Nanobody mutations at the surface of a RelE/StbE family toxin

This site on a RelE/StbE family addiction module toxin posed a problem of mixed chemistry. Leucines and isoleucines lay among lysines and acidic residues, across helices and a neighbouring strand, so a binder had to cover greasy surface without burying charges that lacked partners.

Target sequence: MLKIKQTSQFKKDLKAAIRQNCDLNILEQVIDKLAKQEPLDKKHRDHALTGKLKKYRECHITSDWLLMYQVKEDVLVLSLARLGSHAKLLGM

Starting nanobody (VHH): QVQLQESGGGLVQPGGSLRLSCAASGFTFKMNGMNWVRQAPGEGREWVSSISFGGAVTYYADSVKGRFTIARDNVKNTLYLLMDSLKSDDTAVYYCARSSLFITFDPEEADSWGQGTQVTVSS

Co-folded model of the target and the binder:
Amino acid sequence: MLKIKQTSQFKKDLKAAIRQNCDLNILEQVIDKLAKQEPLDKKHRDHALTGKLKKYRECHITSDWLLMYQVKEDVLVLSLARLGSHAKLLGM
Amino acid sequence: QVQLQESGGGLVQPGGSLRLSCAASGFTFKMNGMNWVRQAPGEGREWVSSISFGGAVTYYADSVKGRFTIARDNVKNTLYLLMDSLKSDDTAVYYCARSSLFITFDPEEADSWGQGTQVTVSS
């Protein structure tokens, strides 16, 4: 199982998502599967990002909420980078 | 201002069961991962179990897996540890700890601690 780490920005994103009623049960289950390196259900549309963000992956928690993350296999770390809407994450 | 208060410890025979509780106040309980950590006499602190802020994800140390169950009640702001099939090696002070991270396996990453409750398993 990968060690879960959170960026400072992810911690801020998470607090905002909780206040905006992000589905915590789905979020927790997705993070658990990622940490266990288990495949996500197709509904989460997990995919690699491109361009400047090519080291990151993104998946859908729900249609309104995206999780941006990185798997660092050489050190066995799951890094949670961002959580938010498309507009929020793309405008960064 | 963060307060964590453990209860439910005591003396029990091997094979027995206990339920520990941790009452939380002074912070938004449901926004934090929670942990149980134990310390036997003369030993360092040992991580026991963790639970995510929503309660859907749980982790256990190999030494307690299958015997202990962590749970939380985000309405009552209470963390639980259900301990079954207790052994003498489980004798320790048990601490409730708040994580500054989503989930932690390192006791030193906890940012708040209770005062502990003693569990003693002896024949």

Both the structures and the binding changes came from computer modelling, and nothing was measured. Numbering is sequential along each chain, with no antibody scheme. Each mutant was built on and compared with the template, meaning the best design so far, initially the starting nanobody.

1. Gly54Asn added an amide side chain in CDR2, where the glycine backbone hydrogen-bonded to target Glu28. Relative to the template, the mutation was predicted to disfavor complex formation. The mutant had no reliable modelled placement, so its contacts were unknown. The loop may have needed a backbone shape that glycine adopts most easily.

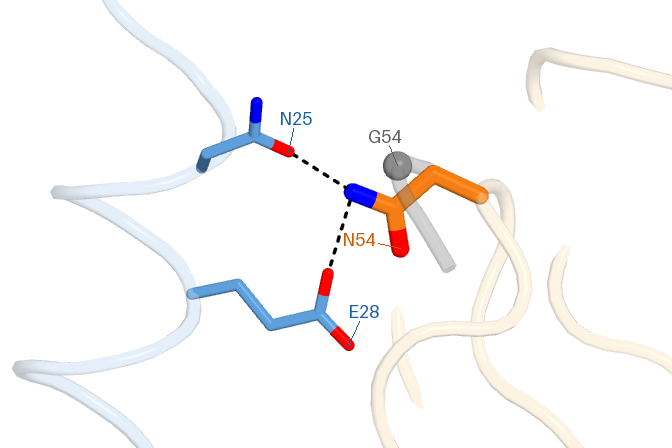
Gly54Asn with target Asn25 and Glu28, showing the old side chain in gray, the new one in orange and target residues in blue. Throughout, dashed lines are the polar contacts of just the one model drawn; the description keeps to bonds found in a majority of the models.

2. Met31Val and Ser52Asp changed a CDR1 residue resting on target Lys15 and a CDR2 residue hydrogen-bonded to target Glu28. The pair lost to the template on predicted affinity. No trustworthy pose emerged. Repulsion between the new aspartate and Glu28 was plausible, but neither mutation was tested alone.

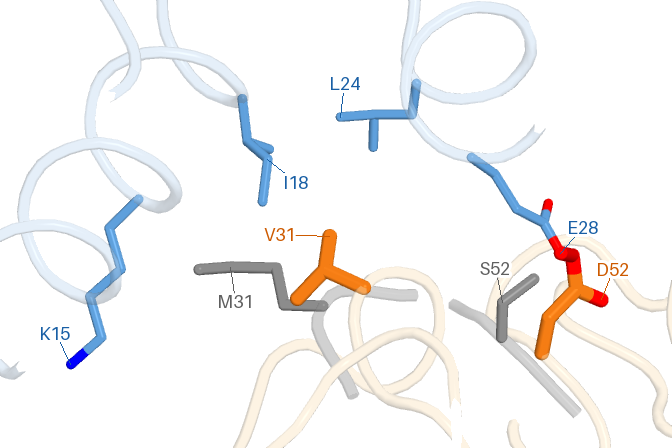
Met31Val and Ser52Asp with target Lys15, Ile18, Leu24 and Glu28.

3. Val57Glu put a carboxylate in CDR2, where valine lay against target Glu28 and Asp32. Modelled with the target, this mutant was seemingly a far weaker binder. It could not be placed with confidence, although an acid between two acids would be expected to repel both.

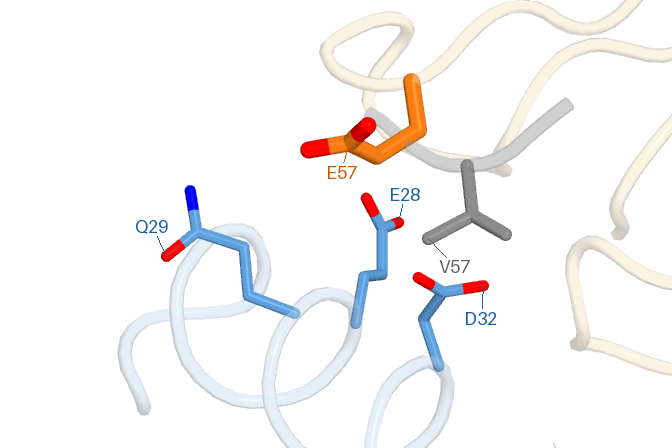
Val57Glu with target Glu28, Gln29 and Asp32.

4. Leu101Tyr enlarged a CDR3 residue that only grazed target Gln6 and Lys11. Predicted complex formation was essentially unaffected, and the template was kept. The tyrosine lay against target Lys5, a contact that apparently offered little net benefit.

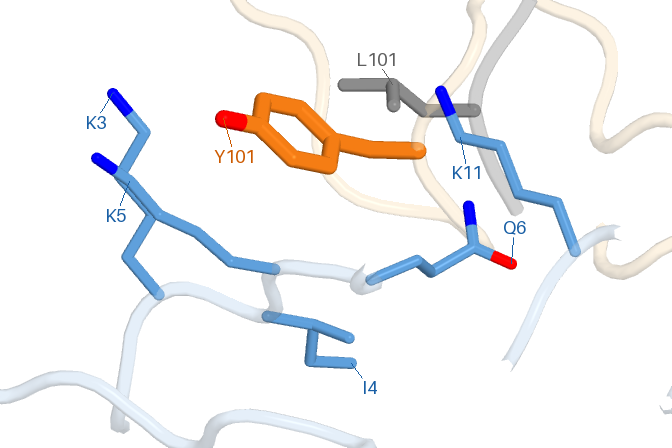
Leu101Tyr with target Lys3, Ile4, Lys5, Gln6 and Lys11.

5. Gly55Val introduced a branched side chain at a CDR2 position in marginal contact with target Glu28. It lost to the template on computed affinity. There was no dependable pose to inspect, but valine tolerates tight turns poorly and may have distorted the loop.

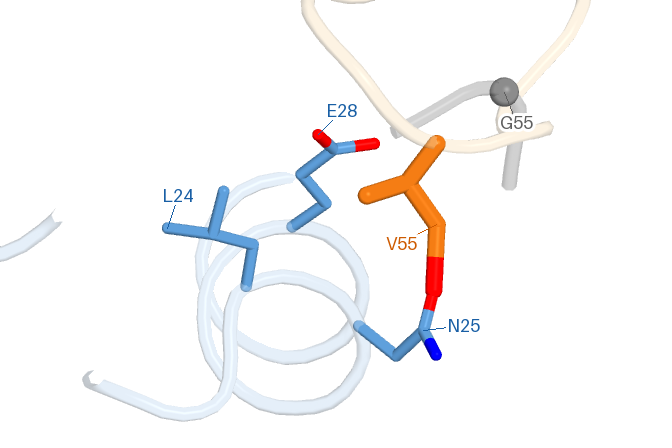
Gly55Val with target Leu24, Asn25 and Glu28.

6. Leu101Asn and Phe102Asn made two CDR3 residues polar. The leucine had brushed target Gln6 and Lys11, while the phenylalanine had covered target Ile4, Glu28 and Ile31. The modelled mutant was seemingly no different as a binder and was not kept. Asn101 hydrogen-bonded to target Gln6, which Asn102 scarcely reached. Binder Ile103 and Thr104 picked up target Ile31 and Ile4, respectively, perhaps compensating for the missing ring.

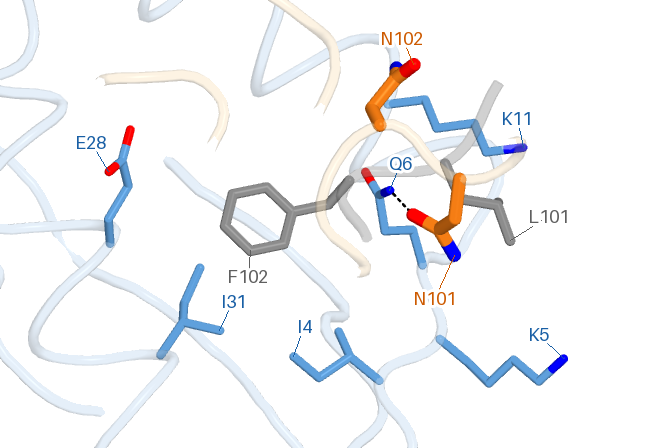
Leu101Asn and Phe102Asn with target Ile4, Gln6, Lys11, Glu28 and Ile31.

7. Leu101Ile moved the branch point of the side chain that skimmed target Gln6 and Lys11. It left predicted complex formation about the same, so leucine stayed. Isoleucine settled against Gln6, and binder Ile103 reached target Ile31. Binder Phe102 took over target Leu14 from binder Phe53 but left target Ile4 and Glu28, exchanges that probably cancelled out.

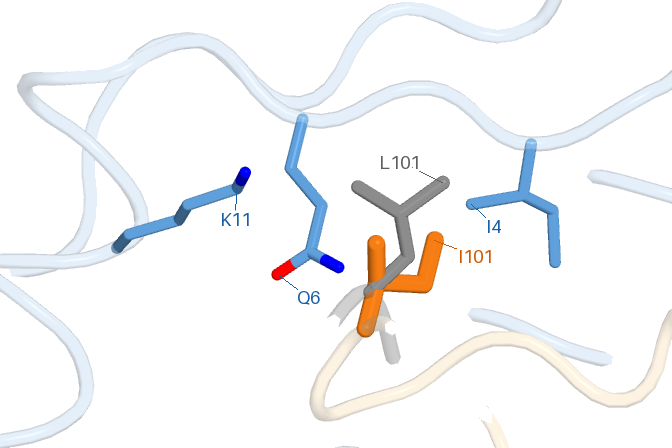
Leu101Ile with target Ile4, Gln6 and Lys11.

8. Phe105Glu replaced a CDR3 ring that leaned on target Met1 with an acid. The mutant won on predicted affinity by a large margin and became the template. Glu105 formed a salt bridge with target Lys3, and the nanobody shifted. Binder Met31 moved from target Lys15 to Leu24, binder Ala56 and Val57 gained target Asp32 and Ile4, respectively, and binder Ser52 and Phe53 lost their packing against target Glu28. A charge pair on the strand probably anchored CDR3 better than a ring against the chain terminus.

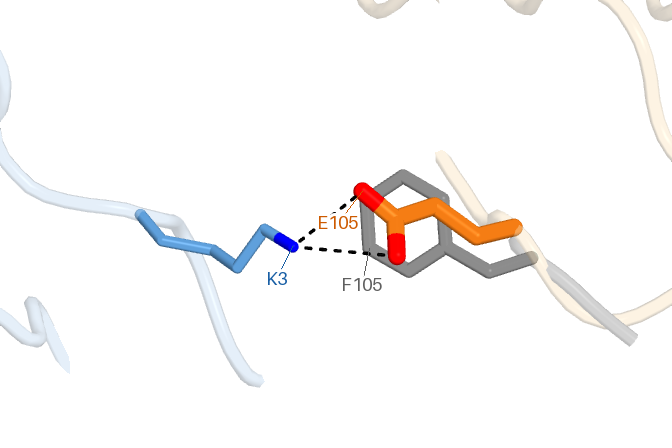
Phe105Glu with target Lys3, the old binder laid onto the new pose.

9. Phe102Met and Glu109Ala both altered CDR3. Phe102 had covered target Ile4, Glu28 and Ile31 and made a backbone hydrogen bond to target Gln6, while Glu109 had a salt bridge with target Lys11. The modelled mutant appeared to be a far weaker binder. Met102 kept those contacts except Ile4, Ala109 had no stable partner, and the pose shifted, undoing the packing changes that accompanied Glu105. Losing the salt bridge was a likely cause, though the methionine could also have contributed.

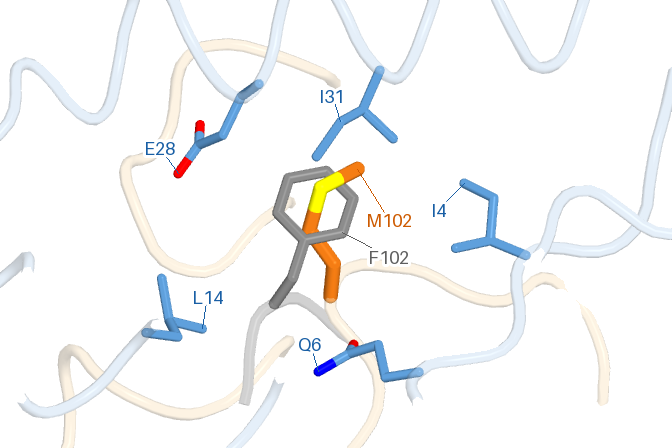
Phe102Met with target Ile4, Gln6, Leu14, Glu28 and Ile31.

10. Gly54Lys placed a positive charge where the glycine backbone bonded to target Glu28. Relative to the template, it was predicted to disfavor complex formation. Lysine kept the bond and lay along target Asn25 and Glu28, and binder Phe53 added a backbone bond to Glu28. These contacts did not explain the loss, which may again have reflected a conformational preference for glycine.

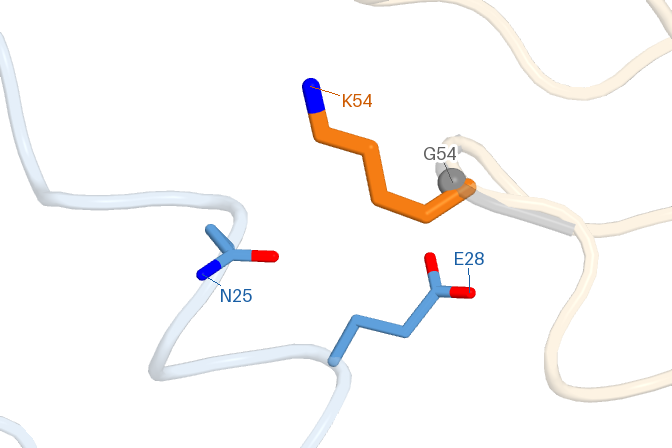
Gly54Lys with target Asn25 and Glu28.

11. Tyr59Phe removed the hydroxyl from a CDR2 residue that rested on target Lys3 and hydrogen-bonded to the backbone of target Ile4. It lost heavily on predicted affinity. The ring now met target Met1, and binder Val57 and Phe102 both lost hold of Ile4. The hydroxyl had probably pinned this part of the nanobody to the strand, supporting the packing around it.

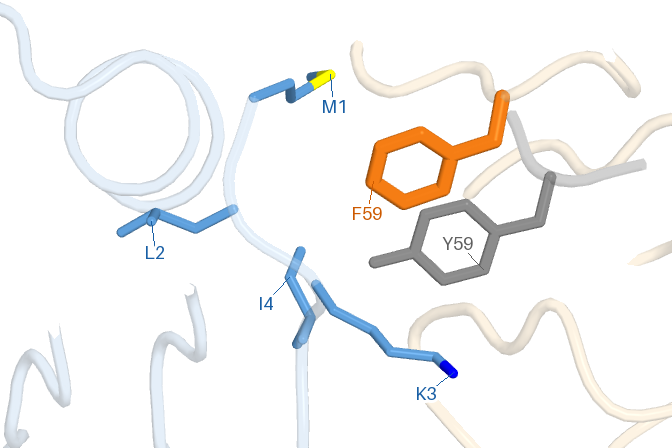
Tyr59Phe with target Met1, Leu2, Lys3 and Ile4.

12. Ser100Gly removed a CDR3 side chain that only just reached target Leu14 and Lys15. In the modelled complex, the mutant was seemingly a weaker binder. Glycine made no lasting contact, and the pose shifted: binder Met31 traded target Leu24 for Leu14 and Lys15, while binder Ala56 left target Asp32 and binder Val57 left target Ile4. Serine may have helped hold CDR3 in shape.

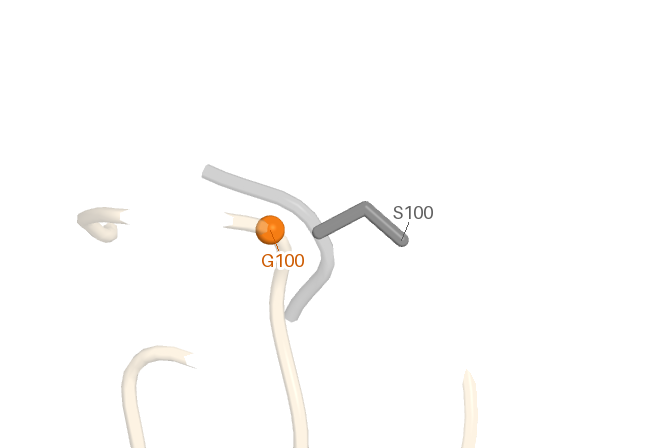
Ser100Gly, with the old binder laid onto the new pose and no target residue close enough to draw.

13. Ala56Gly and Ser100Glu came together. The alanine had packed against target Glu28 and Asp32 and bonded to Glu28 through its backbone, and the serine had grazed target Leu14 and Lys15. The pair was predicted to disfavor complex formation. Gly56 and Glu100 made only glancing contact with target Glu28 and Lys11, respectively. In the shifted pose, binder Tyr59 swapped its hydrogen bond from target Ile4 to Asp32. Either mutation could have unsettled the fit.

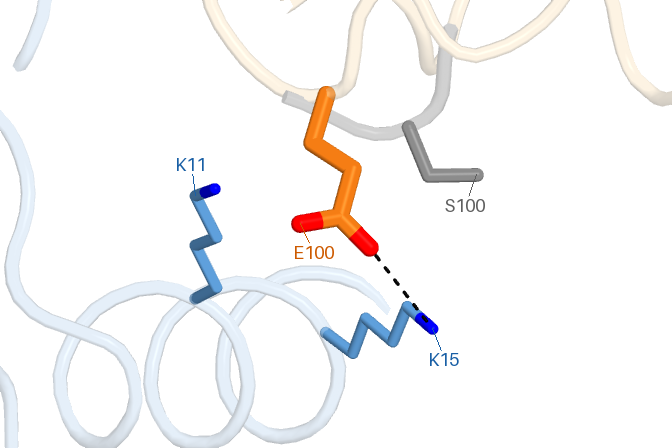
Ser100Glu with target Lys11 and Lys15.

14. Met31Thr shortened the CDR1 side chain that rested on target Leu24. The mutant won on computed affinity and became the template. Threonine kept Leu24 and added target Ile18. Its compact, branched shape may have fitted this hydrophobic patch with less flexibility to lose. The similarly shaped valine had been tried only alongside Ser52Asp, on an earlier template, so it offered no clean comparison.

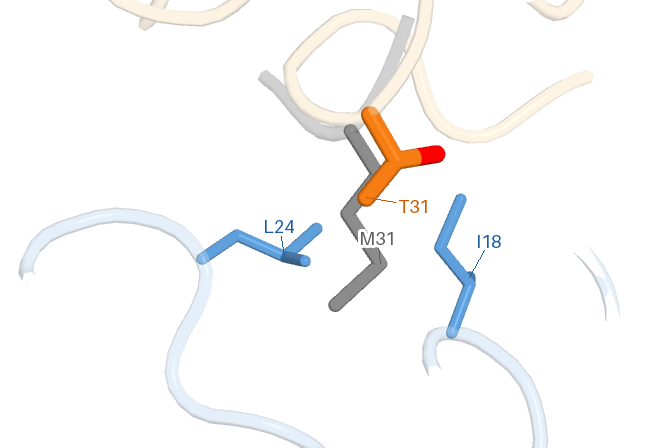
Met31Thr with target Ile18 and Leu24.

15. Gly33Ser in CDR1 and Ala110Phe in CDR3 enlarged two residues with no persistent target contact. Modelled with the target, the mutant was seemingly a stronger binder, and both mutations entered the template. Neither new side chain engaged the target steadily, though binder Leu101 gained packing against target Gln6 and binder Phe102 lost target Ile4. The contacts did not explain the gain. An effect on loop shape was possible, but neither mutation could be credited alone.

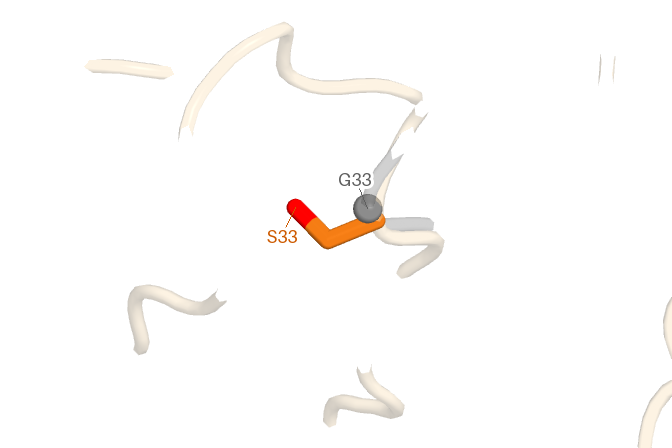
Gly33Ser, with no target residue close enough to draw.

16. Gly54Pro constrained the CDR2 backbone where it hydrogen-bonded to target Glu28. Relative to the template, it was predicted to disfavor complex formation. Proline touched target Leu24, Asn25 and Glu28, but the bond disappeared, as expected without an amide hydrogen. Binder Ala56 and Val57 also lost target Asp32 and Ile4, respectively. Since asparagine and lysine had fared worse too, the loop probably needed glycine's backbone freedom.

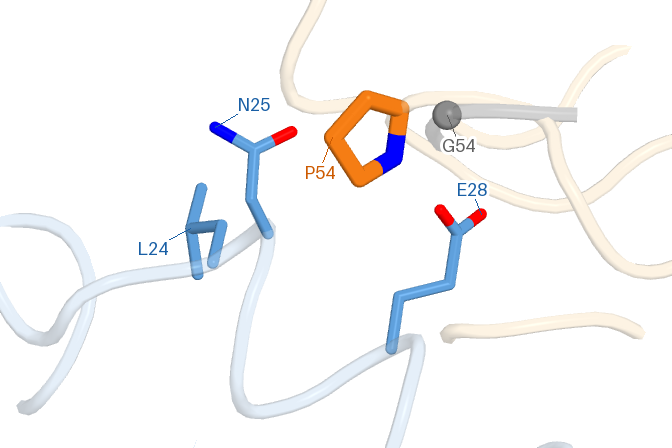
Gly54Pro with target Leu24, Asn25 and Glu28.

The best design overall was mutant 15, carrying Met31Thr, Gly33Ser, Phe105Glu and Ala110Phe. It was predicted to bind far better than the start, with a confidently modelled interface.

Final sequence: QVQLQESGGGLVQPGGSLRLSCAASGFTFKTNSMNWVRQAPGEGREWVSSISFGGAVTYYADSVKGRFTIARDNVKNTLYLLMDSLKSDDTAVYYCARSSLFITEDPEEFDSWGQGTQVTVSS

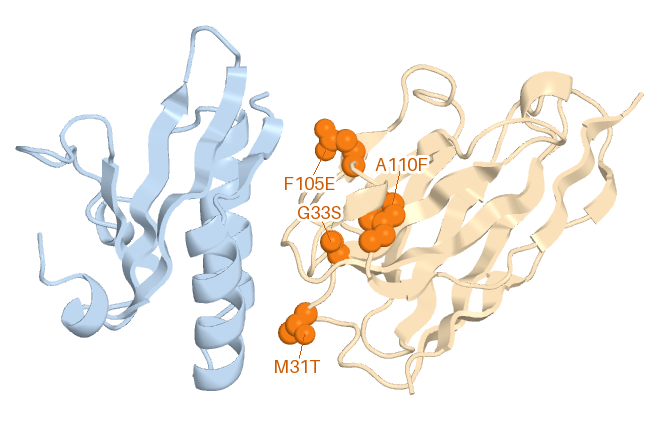
The whole final complex, with the target in pale blue, the binder in pale orange and side chains that differ from the start as orange spheres.

The predictions favored a binder that paired acids with the target's lysines, Glu105 with Lys3 and Glu109 with Lys11. They also favored hydrogen bonds to the target strand, from the Tyr59 hydroxyl to the Ile4 backbone and from the backbones of binder Phe102 and Ile103 to Gln6. Target Glu28 was best met by small, neutral CDR2 residues: Ser52 and the backbone of Gly54, Gly55 and Ala56. Compact Thr31 and aromatic Phe53 together covered target Leu14, Ile18 and Leu24, while nonpolar Val57 spanned target Ile4 and Asp32. Binder Ser33 and Phe110 were favored as a pair, Ser100 was best left alone, and position 101 tolerated several side chains. The changes to avoid, by these predictions, were acids facing target Glu28 and Asp32, replacement of the two CDR2 glycines, loss of the Tyr59 hydroxyl and, probably, removal of either salt bridge.